The surface our binder covers is a broad sheet of strands, with hydrophobic and polar side chains across its middle and loops rich in lysine, arginine and phenylalanine at its edges. It belongs to the TATA-box-binding protein of a Methanosarcinales archaeon.

Here is the target: MIELKIENVVASTKISEGFDLKQLESELSNVRKSKKRFPGLIYRIEEPKAAVLIFASGKVVCTGAQNVEDVEIVLNTMKNDIKKIGIEVKENTKIKVHNIVASVDMGTELNLNKIASGLGLENVEYEPEQFPGVICRTEDPKSVILIFGSGKLVVTGSPSVETCKKSVENIKQQLEGLGLL

And here is our starting design, a helical minibinder of 71 residues: MSFSFVKILYKHLKDDDDEDEDVIYLSVFFTLKALRAVKGLSKETLKKMLKSISNGDFKEFIEELFEEFVK

In silico complex, binder last:
């Protein structure tokens, strides 16, 4: 039916009680030191494309991935690289997904003035001279949905793919009920 | 450009979870990056929007993410 494209996943886990970042930077491939003001390393991988922020505390943050499966692949690849240089990591750590960014194509142009009027004033912002989309804050599930006249949506602020899909289904049903989709 | 959208998004993410600021700024960054794909927003516009919400230390990190993920 409507296809939802995951654009990004932000997730974190803790894989060590602490790292010597100087050792990691010197011995680990695909890593560079961030600028002096950011206290960590950036591990990069191109396939699947992502970056992992490595902190001295042993916390890592994976970003840039386009699905949760890729997060697992990237983190496992990085853990293996760290183990190969003789540094211990925790196995089977819990991954917390913090945010999902997704896009949706509704397949038709949308009348943003009618949508903004129909959805109501409380959770909707539409000032096209400042931003060319309708900004909709949702509850149950909580998210932010951007609606554009092209029929394209950006959905963000969701902690899982399932809640993201629910937010999209809910907005679709509202627009259909108003006769706007 | 739309500073109100960026502030709305930041507040939404902040209110829902008491997470580290780095997670919140990453979430905002990648939302804005998705807007390039959907609306063709310029790299310069995205930088301006991010500067409106960033603090000093994390702002520099966001600039590095631009170099990694935005052409």
């Amino acid at each position: 039916m409507i296809e939802l494209k995951i654009e990004n996943v932000v997730a974190s886990t803790k894989i060590s009680e602490g790292f010597d970042l100087k050792q990691l930077e010197s011995e680990l491939s695909n890593v560079r030191k961030s600028k002096k003001r950011f206290p960590g390393l950036i591990y990069r991988i191109e396939e699947p494309k992502a970056a992992v922020l490595i902190f001295a505390s042993g916390k890592v943050v994976c970003t840039g991935a386009q699905n949760v499966e890729d997060v697992e692949i990237v983190l496992n690849t990085m853990k293996n690289d760290i183990k190969k240089i003789g540094i211990e990591v925790k196995e089977n750590t819990k991954i917390k997904v913090h945010n999902i960014v997704a896009s949706v194509d509704m397949g038709t142009e949308l009348n943003l003035n009618k949508i903004a009027s129909g959805l109501g004033l409380e959770n909707v912002e539409y000032e096209p001279e400042q931003f060319p989309g309708v900004i909709c804050r949702t509850e149950d599930p909580k998210s932010v949905i951007l609606i554009f006249g092209s029929g394209k949506l950006v959905v963000t602020g969701s902690p899982s793919v399932e809640t993201c899909k629910k937010s999209v289904e809910n907005i679709k049903q509202q627009l259909e009920g108003l006769g706007l989709l | 450009m739309s500073f109100s959208f960026v502030k709305i998004l930041y507040k939404h993410l902040k209110d829902d979870d008491d997470e580290d600021e780095d997670v919140i700024y990453l979430s905002v960054f990648f939302t804005l990056k998705a807007l390039r794909a959907v609306k063709g927003l310029s790299k310069e516009t995205l930088k301006k929007m991010l500067k409106s919400i960033s603090n000093g230390d994390f702002k520099e990190f966001i600039e590095e993410l631009f170099e990694e993920f935005v052409k």

Every structure and every judgment about binding here is computed, not measured.

We begin with D17F, in the binder's first helix, where the aspartate has no steady contact with the target. Versus the starting design, the variant is probably the stronger binder. The phenylalanine lies against target K142 and P159, and likely helps by covering their nonpolar carbons. We carry D17F forward.

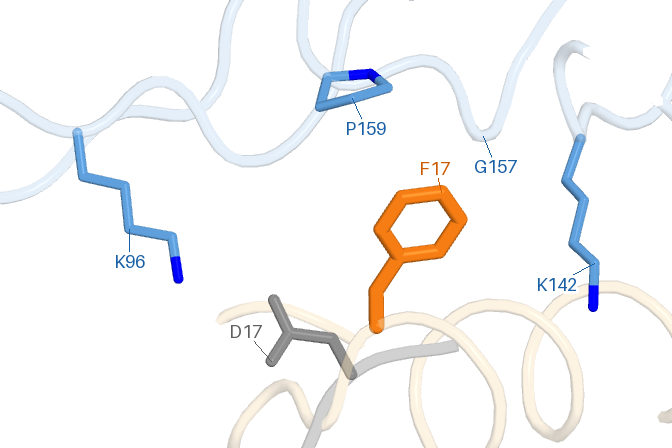
D17F, with the old side chain in gray, the new one in orange, and target K96, K142, G157 and P159 in blue. Dashes in these pictures mark polar contacts in a single prediction; the text follows the consensus of the predictions, so the two can differ.

Round two is D22G, in the second helix, where the aspartate forms a salt bridge with target K59. The predicted grip on the target loosens. Glycine makes no lasting contact, so the lost charge pair is a likely cause, and its flexibility may also unsettle the helix. D22 stays.

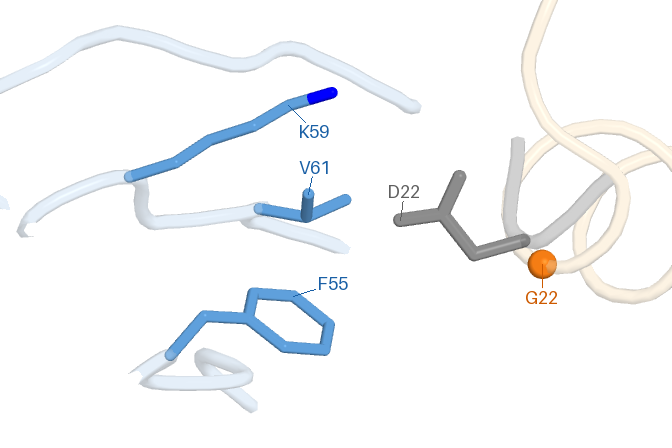
D22G, with target F55, K59 and V61.

Round three takes us to the fourth helix for E64W. The glutamate hydrogen-bonds to target S34 and the backbone of K35, and touches I42. The variant is expected to bind about as strongly as the best design so far. Tryptophan keeps only the I42 contact, suggesting that those hydrogen bonds are dispensable in this design. We keep E64.

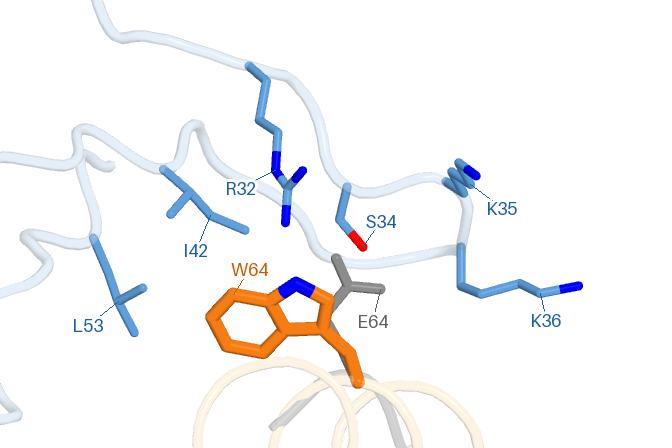
E64W, with target S34, K35 and I42.

Next comes H12Q, in the first helix. The histidine nestles against target K142, S143, V144 and G157, and hydrogen-bonds to the G157 backbone. Against the best design so far, this is probably the weaker binder. Glutamine reaches only V144, apparently replacing neither the ring's fit nor its bond, so H12 stays.

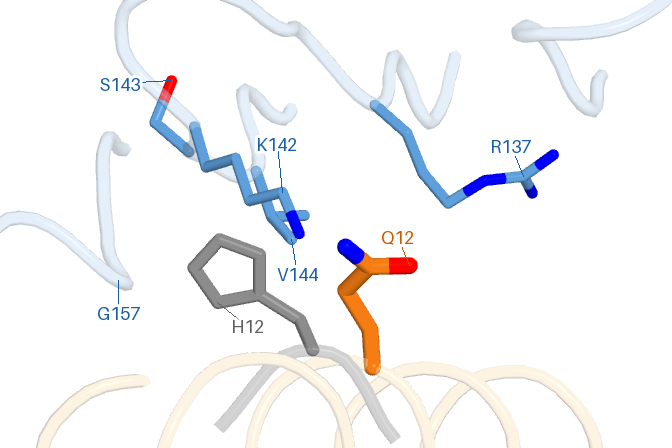
H12Q, with target K142, S143, V144 and G157.

In round five, F17E replaces the ring resting on target K142 and P159. The modelled grip loosens. Despite the lysine nearby, glutamate finds no steady partner, just like the original aspartate. This spot seems to reward nonpolar surface over negative charge, and we keep F17.

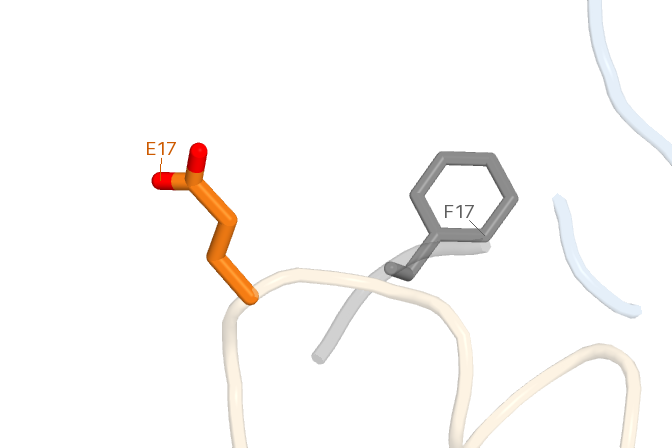
F17E, with the old binder laid onto the new pose and no target residue close enough to draw.

Round six, E60D, shortens a fourth-helix glutamate that touches target K36 and holds R37 through a salt bridge and a backbone hydrogen bond. Predicted binding is about as strong as before. Aspartate merely grazes K36, so those links to the loop may add little. We stay with E60.

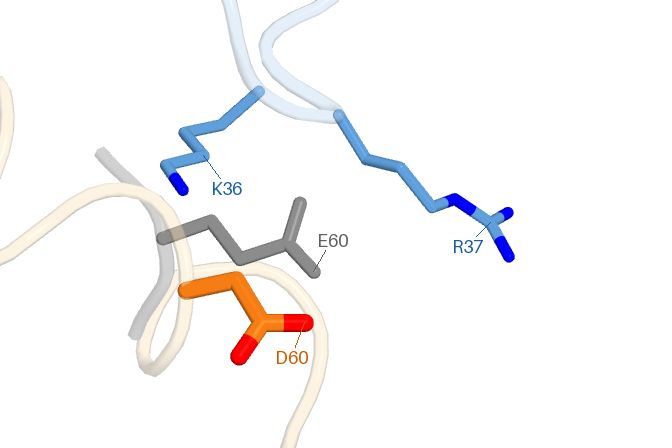
E60D, with target K36 and R37.

Round seven is I8N, in the first helix, where isoleucine leans on target E125, I135 and R137. The variant is probably a weaker binder than the best design so far. Asparagine only brushes E125, and binder L9 and H12 lose contacts too. A hydrophobic side chain here plausibly seats this stretch of helix, and I8 remains.

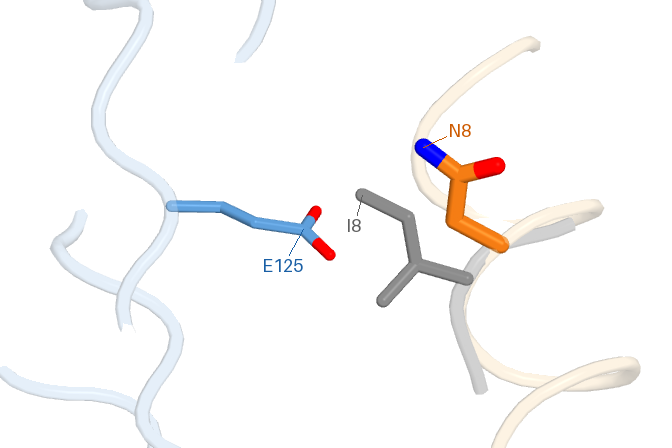
I8N, with target E125 and the old binder laid onto the new pose.

Now to a binder loop for K39M, where the lysine just skims target P132. The computed grip slackens. Yet methionine gains contacts, settling against target F131, P132 and F148. Meanwhile binder I8, L9 and H12 lose some of theirs, which may offset the gain, though the contacts give no clear explanation. We keep K39.

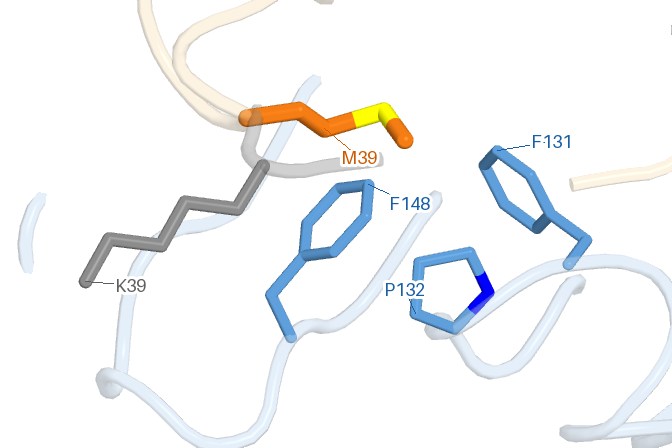
K39M, with target F131, P132 and F148.

In round nine, D16Q replaces a first-helix aspartate that forms a salt bridge with target K142. The variant is predicted to bind about as well as the best design so far. Glutamine lightly touches target K142, S143 and G157, so the bridge appears optional. The losses we just saw at binder I8, L9 and H12 recur, which cautions us against blaming them alone. D16 stays.

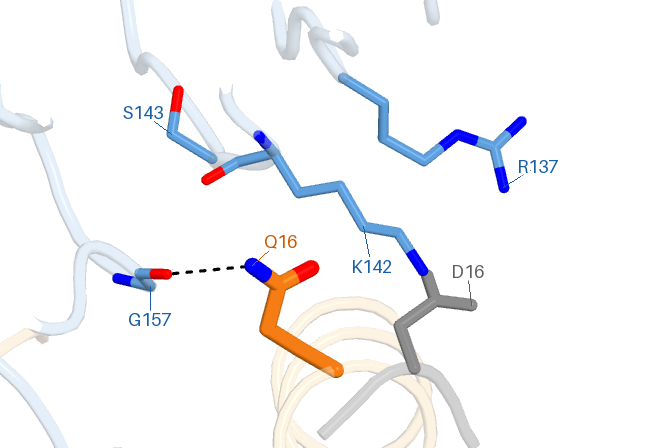
D16Q, with target R137, K142, S143 and G157.

Round ten is T31M, in the second helix, where threonine touches target T156 and hydrogen-bonds to it. Versus the best design so far, the variant is probably a far weaker binder. Methionine spreads over target V101, L146, V154 and T156, but the hydrogen bond is gone. That loss, or extra bulk against the sheet, could be responsible. We retain T31.

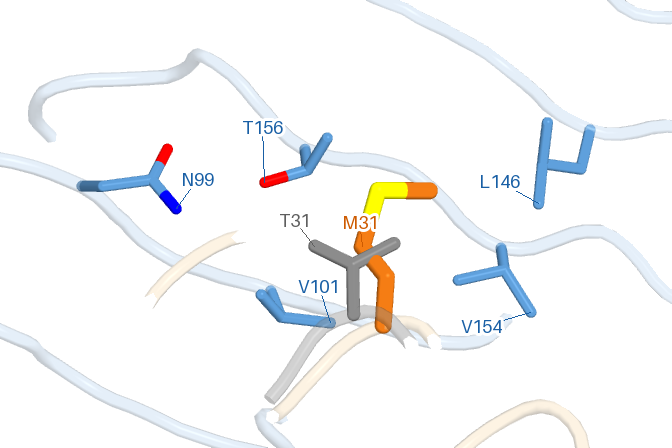
T31M, with target V101, L146, V154 and T156.

With I8E, we return to the isoleucine lying against target E125, I135 and R137. The predicted hold weakens. Glutamate puts a negative charge near E125, where repulsion is likely. Since neutral asparagine also fares worse, lost hydrophobic packing is the simplest shared explanation. I8 stays.

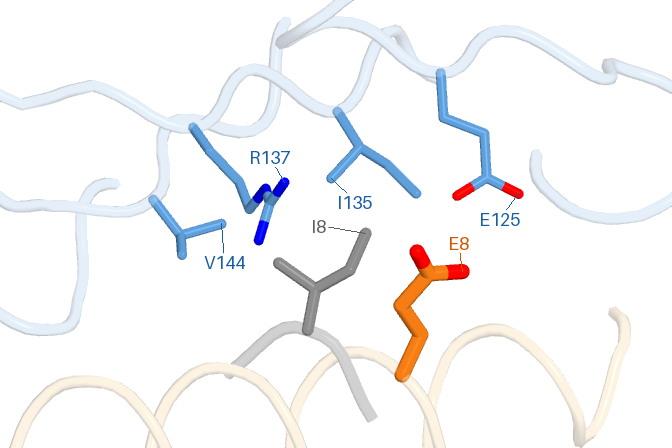
I8E, with target E125, I135, R137 and V144.

Round twelve, E64L, revisits the glutamate that bonds to target S34 and K35 and touches I42. Computed binding is about level with the best design so far. Like tryptophan, leucine contacts only I42, so nonpolar packing may make up for the hydrogen bonds. We continue with E64.

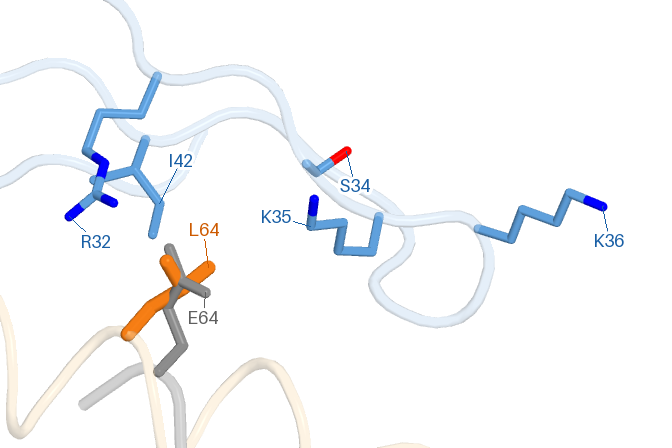
E64L, with target S34, K35 and I42.

Round thirteen is F30N, in the second helix, where the ring covers target N8, T63 and G64. Compared with the best design so far, this is probably the stronger binder. Asparagine stays against N8 and hydrogen-bonds to both N8 and T63. This polar patch seems to prefer a partner that satisfies its amide and hydroxyl groups. We carry F30N forward alongside D17F.

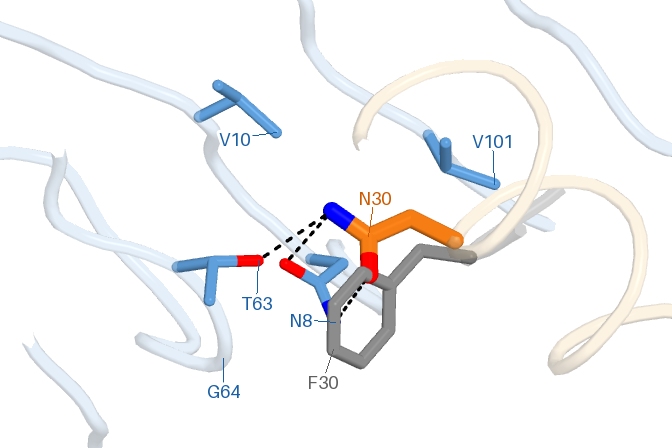
F30N, with target N8, T63 and G64.

On that design, H12V replaces the histidine that still sits against target K142, S143 and V144 and bonds to the G157 backbone. The modelled grip loosens sharply. Valine touches only target R137. It is probably too short to fill the site, and its side chain cannot hydrogen-bond. We keep H12.

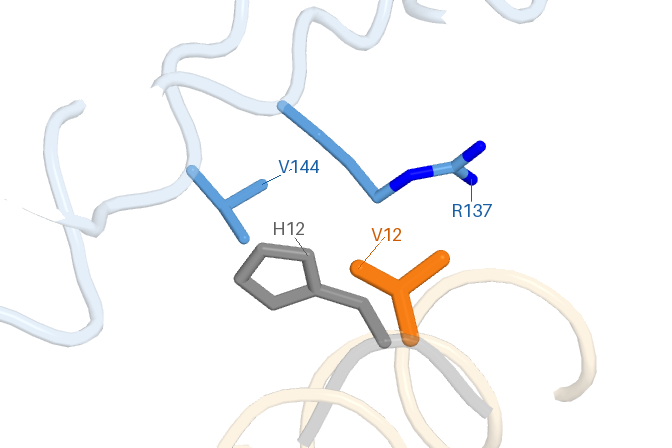
H12V, with target R137 and V144 and the old binder laid onto the new pose.

Round fifteen is E64H. In the current design, the glutamate has a salt bridge to target R32 as well as its bonds to S34 and K35. The variant is expected to bind much less strongly than the best design so far. Histidine rests on target S34 and I42 without any of those polar links. Why does it differ from tryptophan and leucine? Perhaps the glutamate matters more now that it reaches R32, or histidine offers poorer nonpolar packing. The parent designs differ, so we cannot tell. E64 remains.

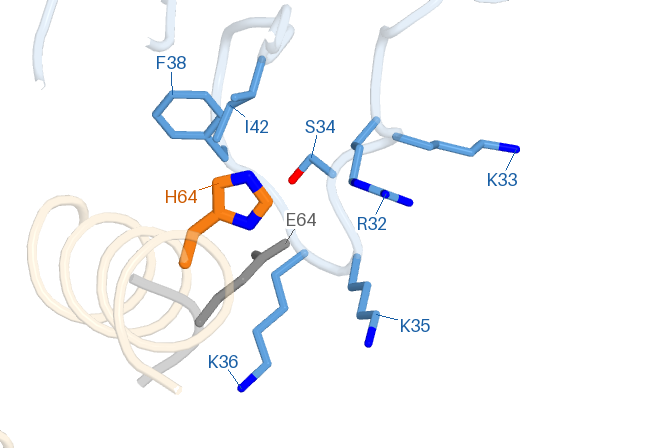
E64H, with target R32, S34, K35 and I42.

Round sixteen, H12Y, puts a larger ring in place of the histidine that meets target K142, S143, V144 and G157. The variant is probably weaker than the best design so far. Tyrosine contacts target R137, K142, S143 and V144 and bonds to the S143 backbone, but lets go of G157. Glutamine and valine lose G157 too, which suggests that this particular link matters. H12 stays.

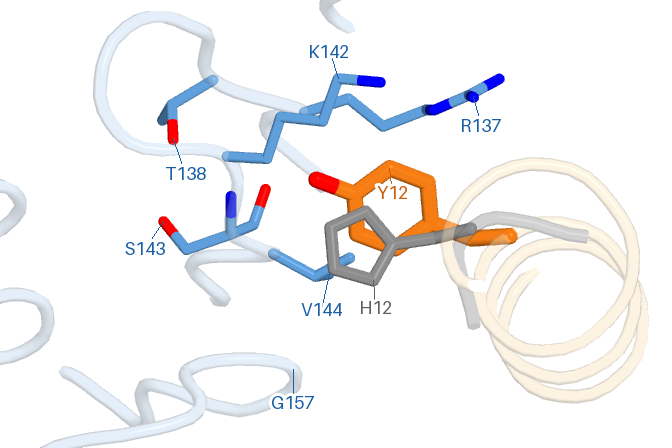
H12Y, with target R137, K142, S143, V144 and G157.

The best design overall therefore carries D17F and F30N. It is predicted to bind far better than the start, and its interface is modelled with confidence.

Here is its sequence: MSFSFVKILYKHLKDDFDEDEDVIYLSVFNTLKALRAVKGLSKETLKKMLKSISNGDFKEFIEELFEEFVK

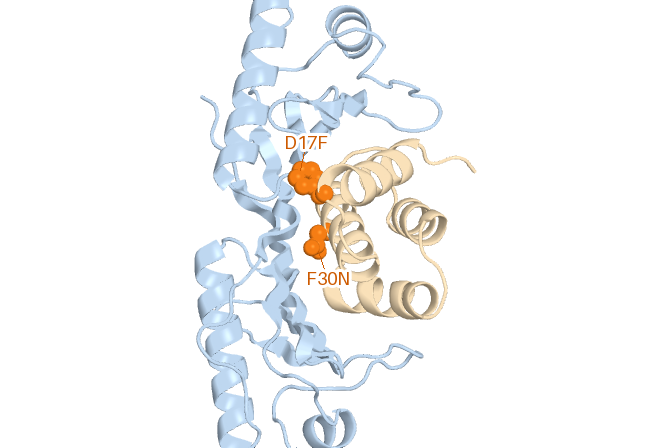
The whole final complex, with the target in pale blue, the binder in pale orange, and the side chains changed by D17F and F30N as orange spheres.

So what does this target want? Along the binder's first helix, the predictions favor a hydrophobic side chain at 8 against target I135, histidine at 12 reaching the backbone of target G157, and phenylalanine at 17 over target K142 and P159. Along the second helix, they favor polar partners: aspartate at 22 for target K59, asparagine at 30 for target N8 and T63, and threonine at 31 for target T156. Binder F5, L35 and F61 cover hydrophobic patches in the model, although no round tests them.

Binder positions 16 and 60 tolerate the modest changes tried. At 64, glutamate is the safest choice, with leucine and tryptophan tolerated before F30N. The predictions argue against asparagine or glutamate at 8, replacing the histidine at 12, an acid at 17, glycine at 22, histidine at 64, and methionine at 31 or 39, even though methionine touches more of the target at both positions.